# A nanobody against the flagellar assembly factor FliW

The target was FliW, a flagellar assembly factor from Cellulomonas.

Target sequence: MNLAPTTVPVAVGGDVLDVPSELHLVAPLPGLPGRTRYVLDALDEAGVLFALRSAGDDEARDVRLFVVSPTLYFPDYHPRTDASVLGDGTDPADVVVLVVVHPGSDDAAPTANLLAPVLVDRARGTAVQCVLDEDWPLRAPVG

Its site combined a hydrophobic patch around L43, L49, F66 and P103 with the acidic D44 and E45 and a loop running from P103 to P110.

The starting nanobody, numbered sequentially along its chain, was: EVQLVESGGGLVQAGGSLRLSCVASGITIGYHAMAWYRQPPGNERDWVATIFRALTTSADSVKGRFTVSRDNAKNTLYLQMNSLEPEDTATYYCWDKEYNIWGQGTLVTVSS

Computed backbone of the complex, before any changes:
Amino acid sequence: MNLAPTTVPVAVGGDVLDVPSELHLVAPLPGLPGRTRYVLDALDEAGVLFALRSAGDDEARDVRLFVVSPTLYFPDYHPRTDASVLGDGTDPADVVVLVVVHPGSDDAAPTANLLAPVLVDRARGTAVQCVLDEDWPLRAPVG
Amino acid sequence: EVQLVESGGGLVQAGGSLRLSCVASGITIGYHAMAWYRQPPGNERDWVATIFRALTTSADSVKGRFTVSRDNAKNTLYLQMNSLEPEDTATYYCWDKEYNIWGQGTLVTVSS
């Protein structure tokens, strides 16, 4: 009956962690109001590249973003994150960091938003995009 | 009517290079996540590399040696394989994730 996997593997710091494929955002993403349910769809088998697709009542109005686990492309990216933004009781050990990417085009290199990661509570399947207080680039080249 | 056709396989000595091609028809590949897989003799099909637009990822076993790329004008996906090893011997397939369509494969044999 269910054609989608219940979890997807995400590469984190040399490990692979299972993350629920169905995510509930604690608040809509900026610019995408009214959308809090998303599906994380793996685009590779390394646990690095994903589509993040809204799961609304009308498939024709669904939106699709792209996120990466930053470990591969940004090995020095260790942002200070606050697990409480995901809700009371979130275990910091369950927090997975994903970053929104602009996948580029024929002549434009892809970029990643390191300033405003998407934080995921892998135990509960909740997520939130938050702007960091640290000085990270909004459009880091993905190499 | 979507078709993927691989070519460029053959026999190569260890340390050599090959470039594989996957020509797509019926789709514009610049919009889809596409991948290369390989099936070594007597083994299961293994993921090699993914490309989506300008983003690429690859398996640890080929990282630094293989590069996936795309030419939208030719609607063609490439796999540049350098520093080939006998363990890279396999039939190589391209795959379109969105349509779940595979090519026929092209055989690469790496001799010691």

The binder engaged mostly through CDR2, with help from CDR3 and framework residues Y37, W47 and N72. All structures and binding outcomes here were computed, not measured. A script chose the replacements, and each trial was compared with the incumbent, the best design so far.

## Trial 1: K97F

K97F, in the binder's CDR3, ranked far lower. Lysine had formed a salt bridge with target D41 and rested against L43. Phenylalanine touched both, and target A51, but could not pair charges. Binder A54 also lost its backbone hydrogen bond to target P103, suggesting that the disturbance spread to CDR2.

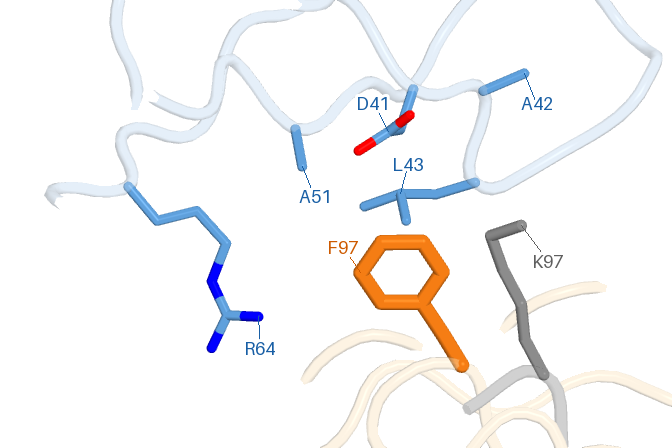
K97F near target D41, L43 and A51, with the old side chain gray, the new one orange and target residues blue. In every panel, a dashed line is a polar contact in that particular model; a bond that most other predictions lack is treated as absent in the text.

## Trial 2: R53K, A54N, E98G

R53K and A54N in CDR2, with E98G in CDR3, had a strongly negative predicted effect. Lysine kept arginine's contact with target P103, and binder E98 had only grazed the target. Asparagine hydrogen-bonded to the backbone of target A108, but position 54 lost its backbone bond to P103, and binder L55 slipped off that proline. This loosening may have mattered, though no replacement was isolated.

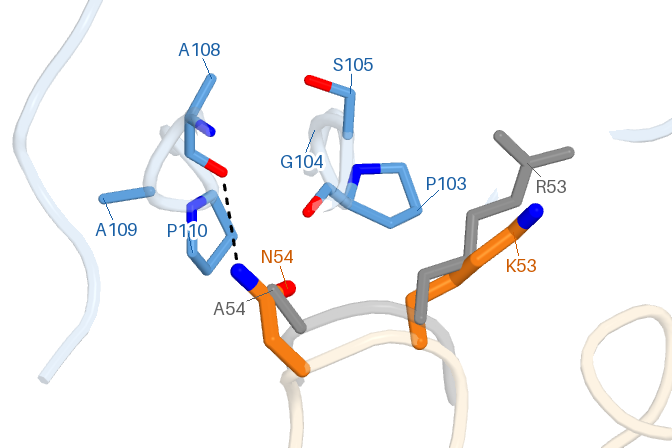
A54N and R53K beside target P103, A108 and P110.

## Trial 3: T50V, K97R, E98L

Combining T50V in CDR2 with K97R and E98L in CDR3 ranked far lower. No reliable pose emerged. Valine lacks the hydroxyl with which threonine had bonded to the backbone of target L43, a plausible cost, but the CDR3 replacements could also have contributed.

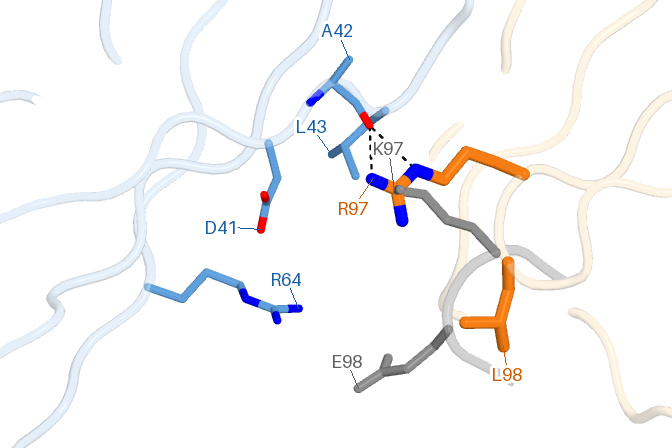
K97R and E98L with target D41, L43 and R64.

## Trial 4: F52H

The predicted effect of F52H, in CDR2, was strongly negative. Phenylalanine had nestled among target L43, F66 and P103; with histidine, the binder could not be placed confidently. A smaller, polar ring probably suited this greasy patch poorly.

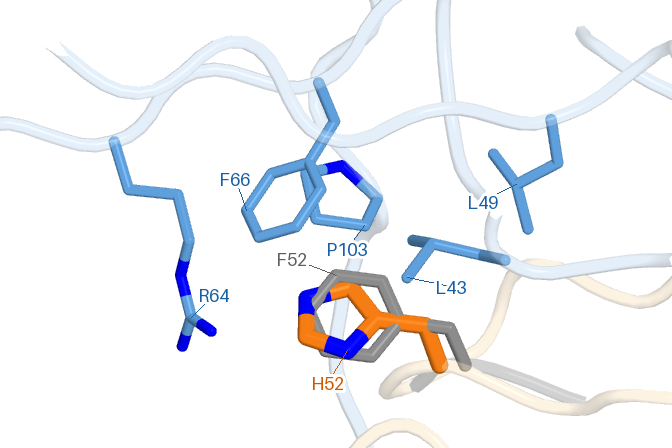
F52H among target L43, F66 and P103.

## Trial 5: F52N

F52N, at the same position, also ranked far lower. Asparagine still reached target L43 and F66 but lost P103. Both results pointed to a need for nonpolar bulk here.

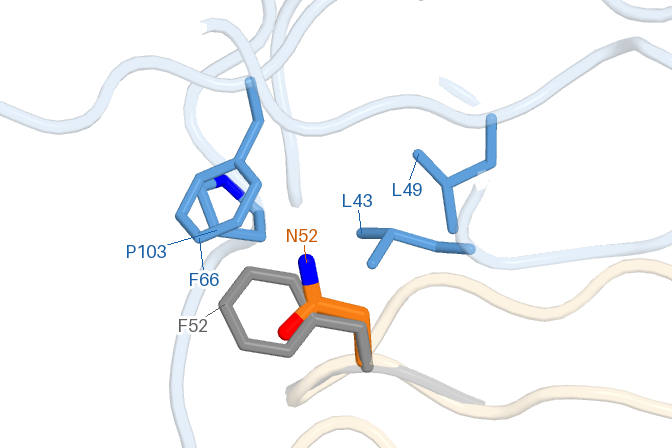
F52N beside target L43, F66 and P103.

## Trial 6: Y31D, E98Y

Y31D in CDR1 and E98Y in CDR3 together ranked plainly lower. Neither position held a steady target contact before or after. Binder A54 lost touch with target G104, but the contacts offered little explanation.

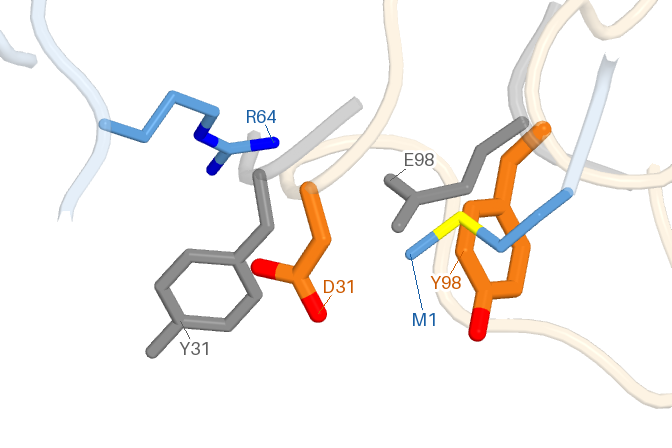
E98Y and Y31D with target M1 and R64.

## Trial 7: R53L, A54Q

The CDR2 pair R53L and A54Q left the ranking about unchanged. Leucine kept target P103 and added P110, while glutamine held P110 but gave up the backbone bond to P103. Binder L55 and T57 gained contacts with target Y73 and L49, respectively, perhaps offsetting the retreat of binder F52 and L55 from P103.

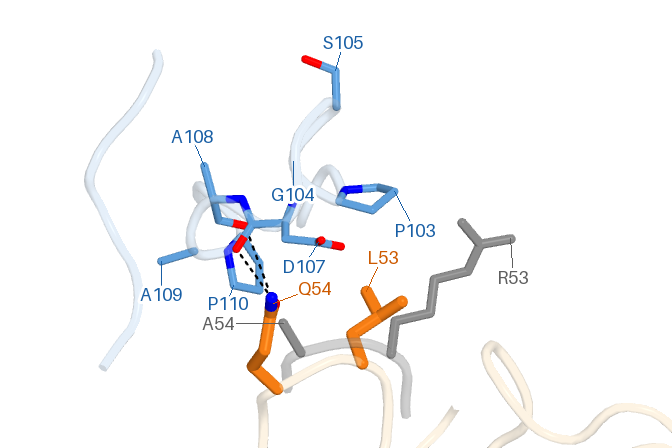
A54Q and R53L along the target loop from P103 to P110.

## Trial 8: R53F, A54L, E98D

With R53F and A54L in CDR2 and E98D in CDR3, the predicted effect was roughly neutral. Phenylalanine lay against target P103 and G104, leucine preserved the backbone bond and added target S105, and aspartate made no lasting contact. The loop evidently had room for larger neighbors, but the extra contacts brought no net gain.

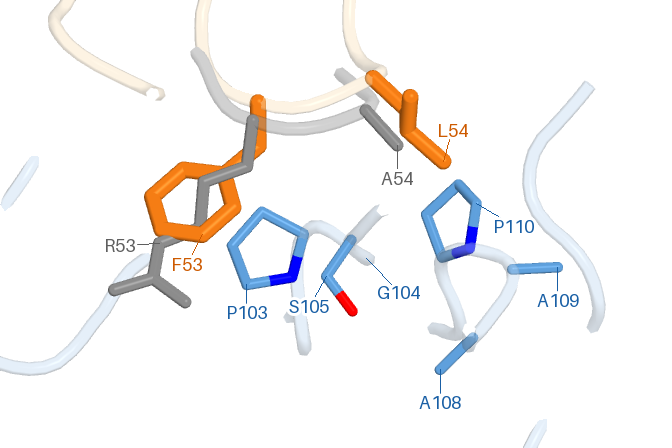
A54L and R53F beside target P103, G104, S105 and P110.

## Trial 9: T50S, F52H, E98G

T50S and F52H in CDR2, together with E98G in CDR3, ranked far lower. The pose was uncertain, as with F52H alone, so little could be learned about the other replacements.

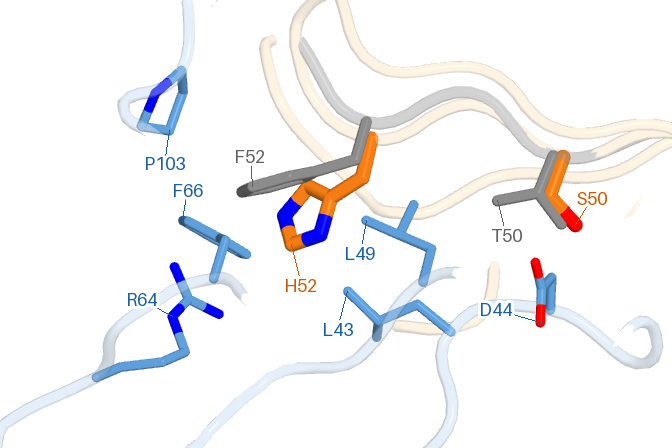
F52H and T50S with target L43, D44, F66 and P103.

## Trial 10: Y31N

Y31N, in CDR1, made no real difference to the ranking. Tyrosine had no steady partner and asparagine merely brushed target R64, consistent with a peripheral position.

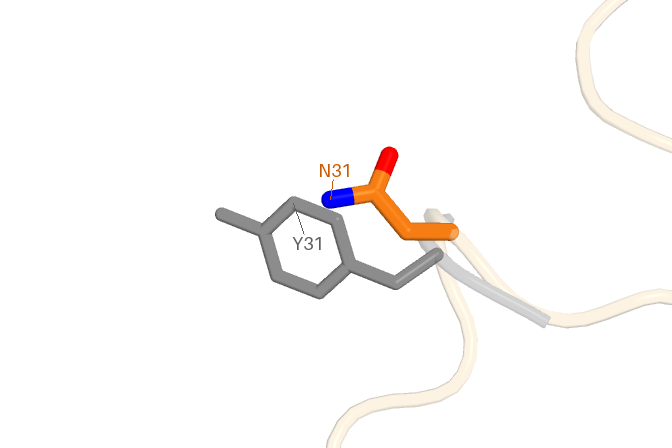
Y31N, with no target residue close enough to be drawn.

## Trial 11: R53K, L55Q, T56A

The predicted effect of R53K, L55Q and T56A, all in CDR2, was strongly negative. No dependable pose remained. Binder L55 had sat among target L49, P103, P110 and V142, making a polar glutamine there the likeliest culprit, though an unproven one. Binder T56 had bonded to target Y73 through its backbone, which alanine retains.

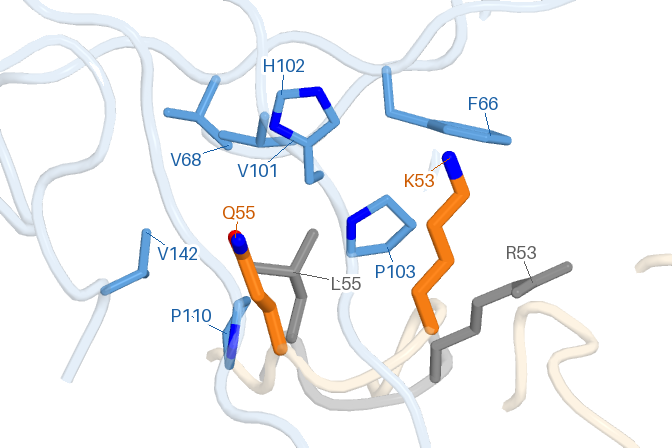
L55Q and R53K, laid onto the earlier design's pose, near target V101, P103, P110 and V142.

## Trial 12: G30K

G30K, in CDR1, ranked plainly higher and became the incumbent. Neither residue touched the target steadily, so the contacts did not explain the gain. A positive charge might have suited this acidic target at a distance.

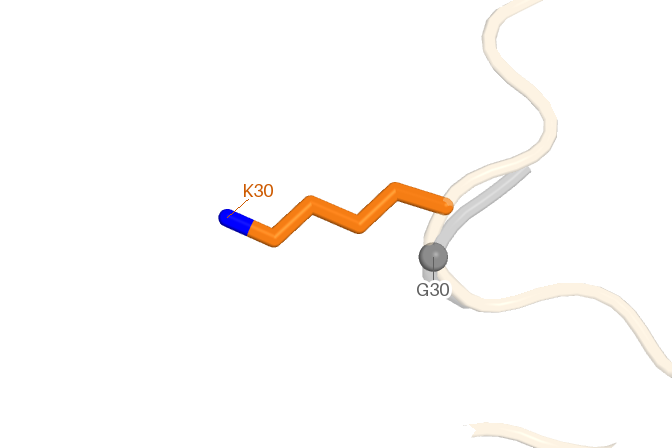
G30K, with no target residue near enough to be shown.

## Trial 13: T50V, R53F

Adding T50V and R53F in CDR2 ranked far lower. Valine stayed against target D44 but lost the hydrogen bond to the L43 backbone, while phenylalanine kept target P103. The bonds from binder A54 to P103 and binder N72 to target D106 also disappeared. Since R53F had been tolerated in trial 8, in different company, suspicion fell on T50V.

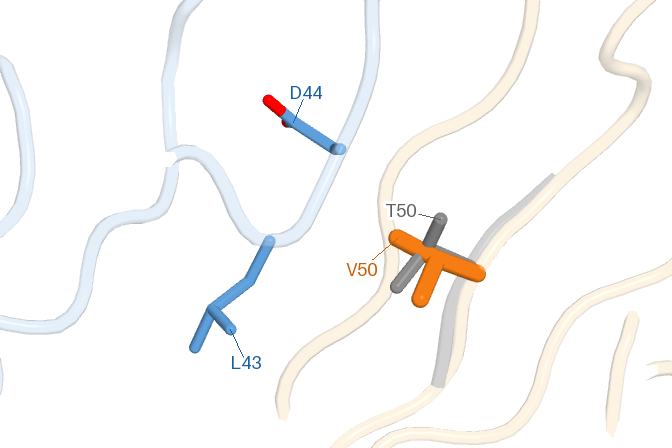
T50V beside target L43 and D44.

## Trial 14: A33N, A54L

A33N in CDR1 and A54L in CDR2 had a clearly positive predicted effect, and both entered the incumbent. Alanine 33 had scarcely reached target L43; asparagine bonded to its backbone, apparently taking over from binder T50, whose bond vanished. Leucine kept the bond to target P103 and added S105. Target D106 lost its bond with binder N72 but gained a salt bridge with binder K30 and a backbone bond with binder Y31. The credit could not be divided between the replacements.

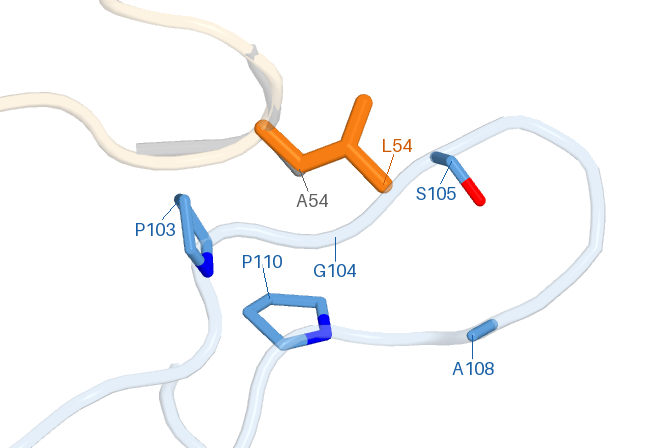
A54L against target P103, G104, S105 and P110.

## Trial 15: F52Y, T56F

F52Y with T56F, both in CDR2, ranked far lower. The model found no convincing pose. Tyrosine's hydroxyl may have been unwelcome among target L43, L49, F66 and P103, or the bulk at binder position 56 may have disrupted its backbone bond to target Y73.

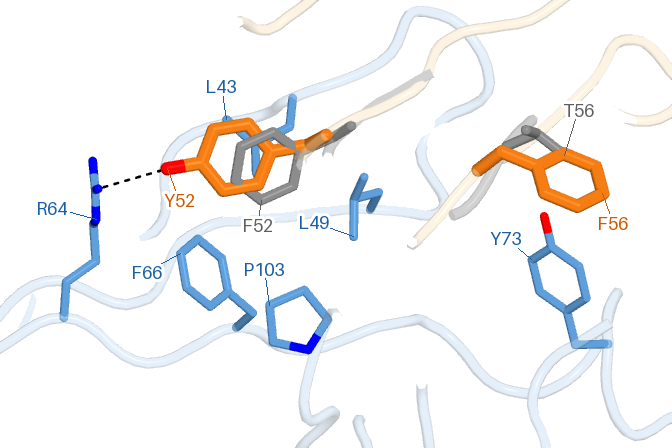
F52Y and T56F with target L43, F66, Y73 and P103.

## Trial 16: Y31D, R53G, L54Q

Y31D in CDR1, with R53G and L54Q in CDR2, ranked plainly higher, and all were carried forward. Aspartate stayed against target S105 but lost tyrosine's bond to D106, which binder N72 engaged again. Glycine largely let go of target P103. Glutamine kept leucine's contacts and added a hydrogen bond to the S105 backbone. Unlike in trial 7, it also retained the backbone bond to P103, perhaps helped by its flexible glycine neighbor, though no replacement was tested alone.

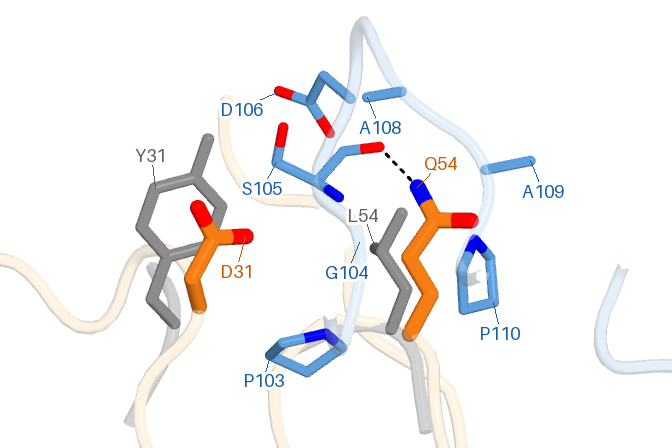
L54Q and Y31D beside target P103, S105, D106 and P110.

## The resulting design

The best design carried G30K, Y31D, A33N, R53G and A54Q. It ranked far higher than the start, with a confidently predicted interface.

Final sequence: EVQLVESGGGLVQAGGSLRLSCVASGITIKDHNMAWYRQPPGNERDWVATIFGQLTTSADSVKGRFTVSRDNAKNTLYLQMNSLEPEDTATYYCWDKEYNIWGQGTLVTVSS

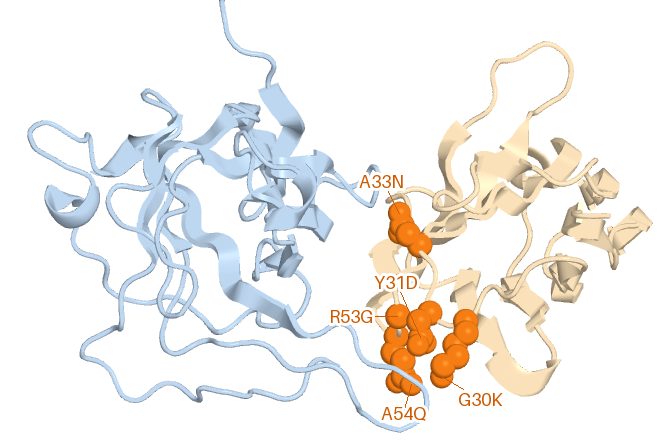
The whole final complex, with the target pale blue, the binder pale orange and side chains that differ from the start as orange spheres.

## What this target wants

The predictions favored a hydrophobic center: binder F52 against target L43, F66 and P103, and binder L55 against target L49, V101, P103, P110 and V142. Every variant that put a more polar residue at either position ranked far lower.

Around that center, they favored hydrogen bonds to the target's backbone: binder N33 to L43, Q54 to P103 and S105, and K97 to A42. Binder Y37, T57 and N72 supplied polar partners for target E45, D44 and D106, respectively, while binder W47 covered target E45 and A46, and the binder's T56 backbone held target Y73.

Lysine was favored at binder position 30, and positions 31, 53 and 54 accepted varied side chains, depending on their company. The predictions argued against phenylalanine at binder position 97 and, less directly, against valine at 50. Above all, they favored leaving F52 and L55 intact and refining the contacts around them.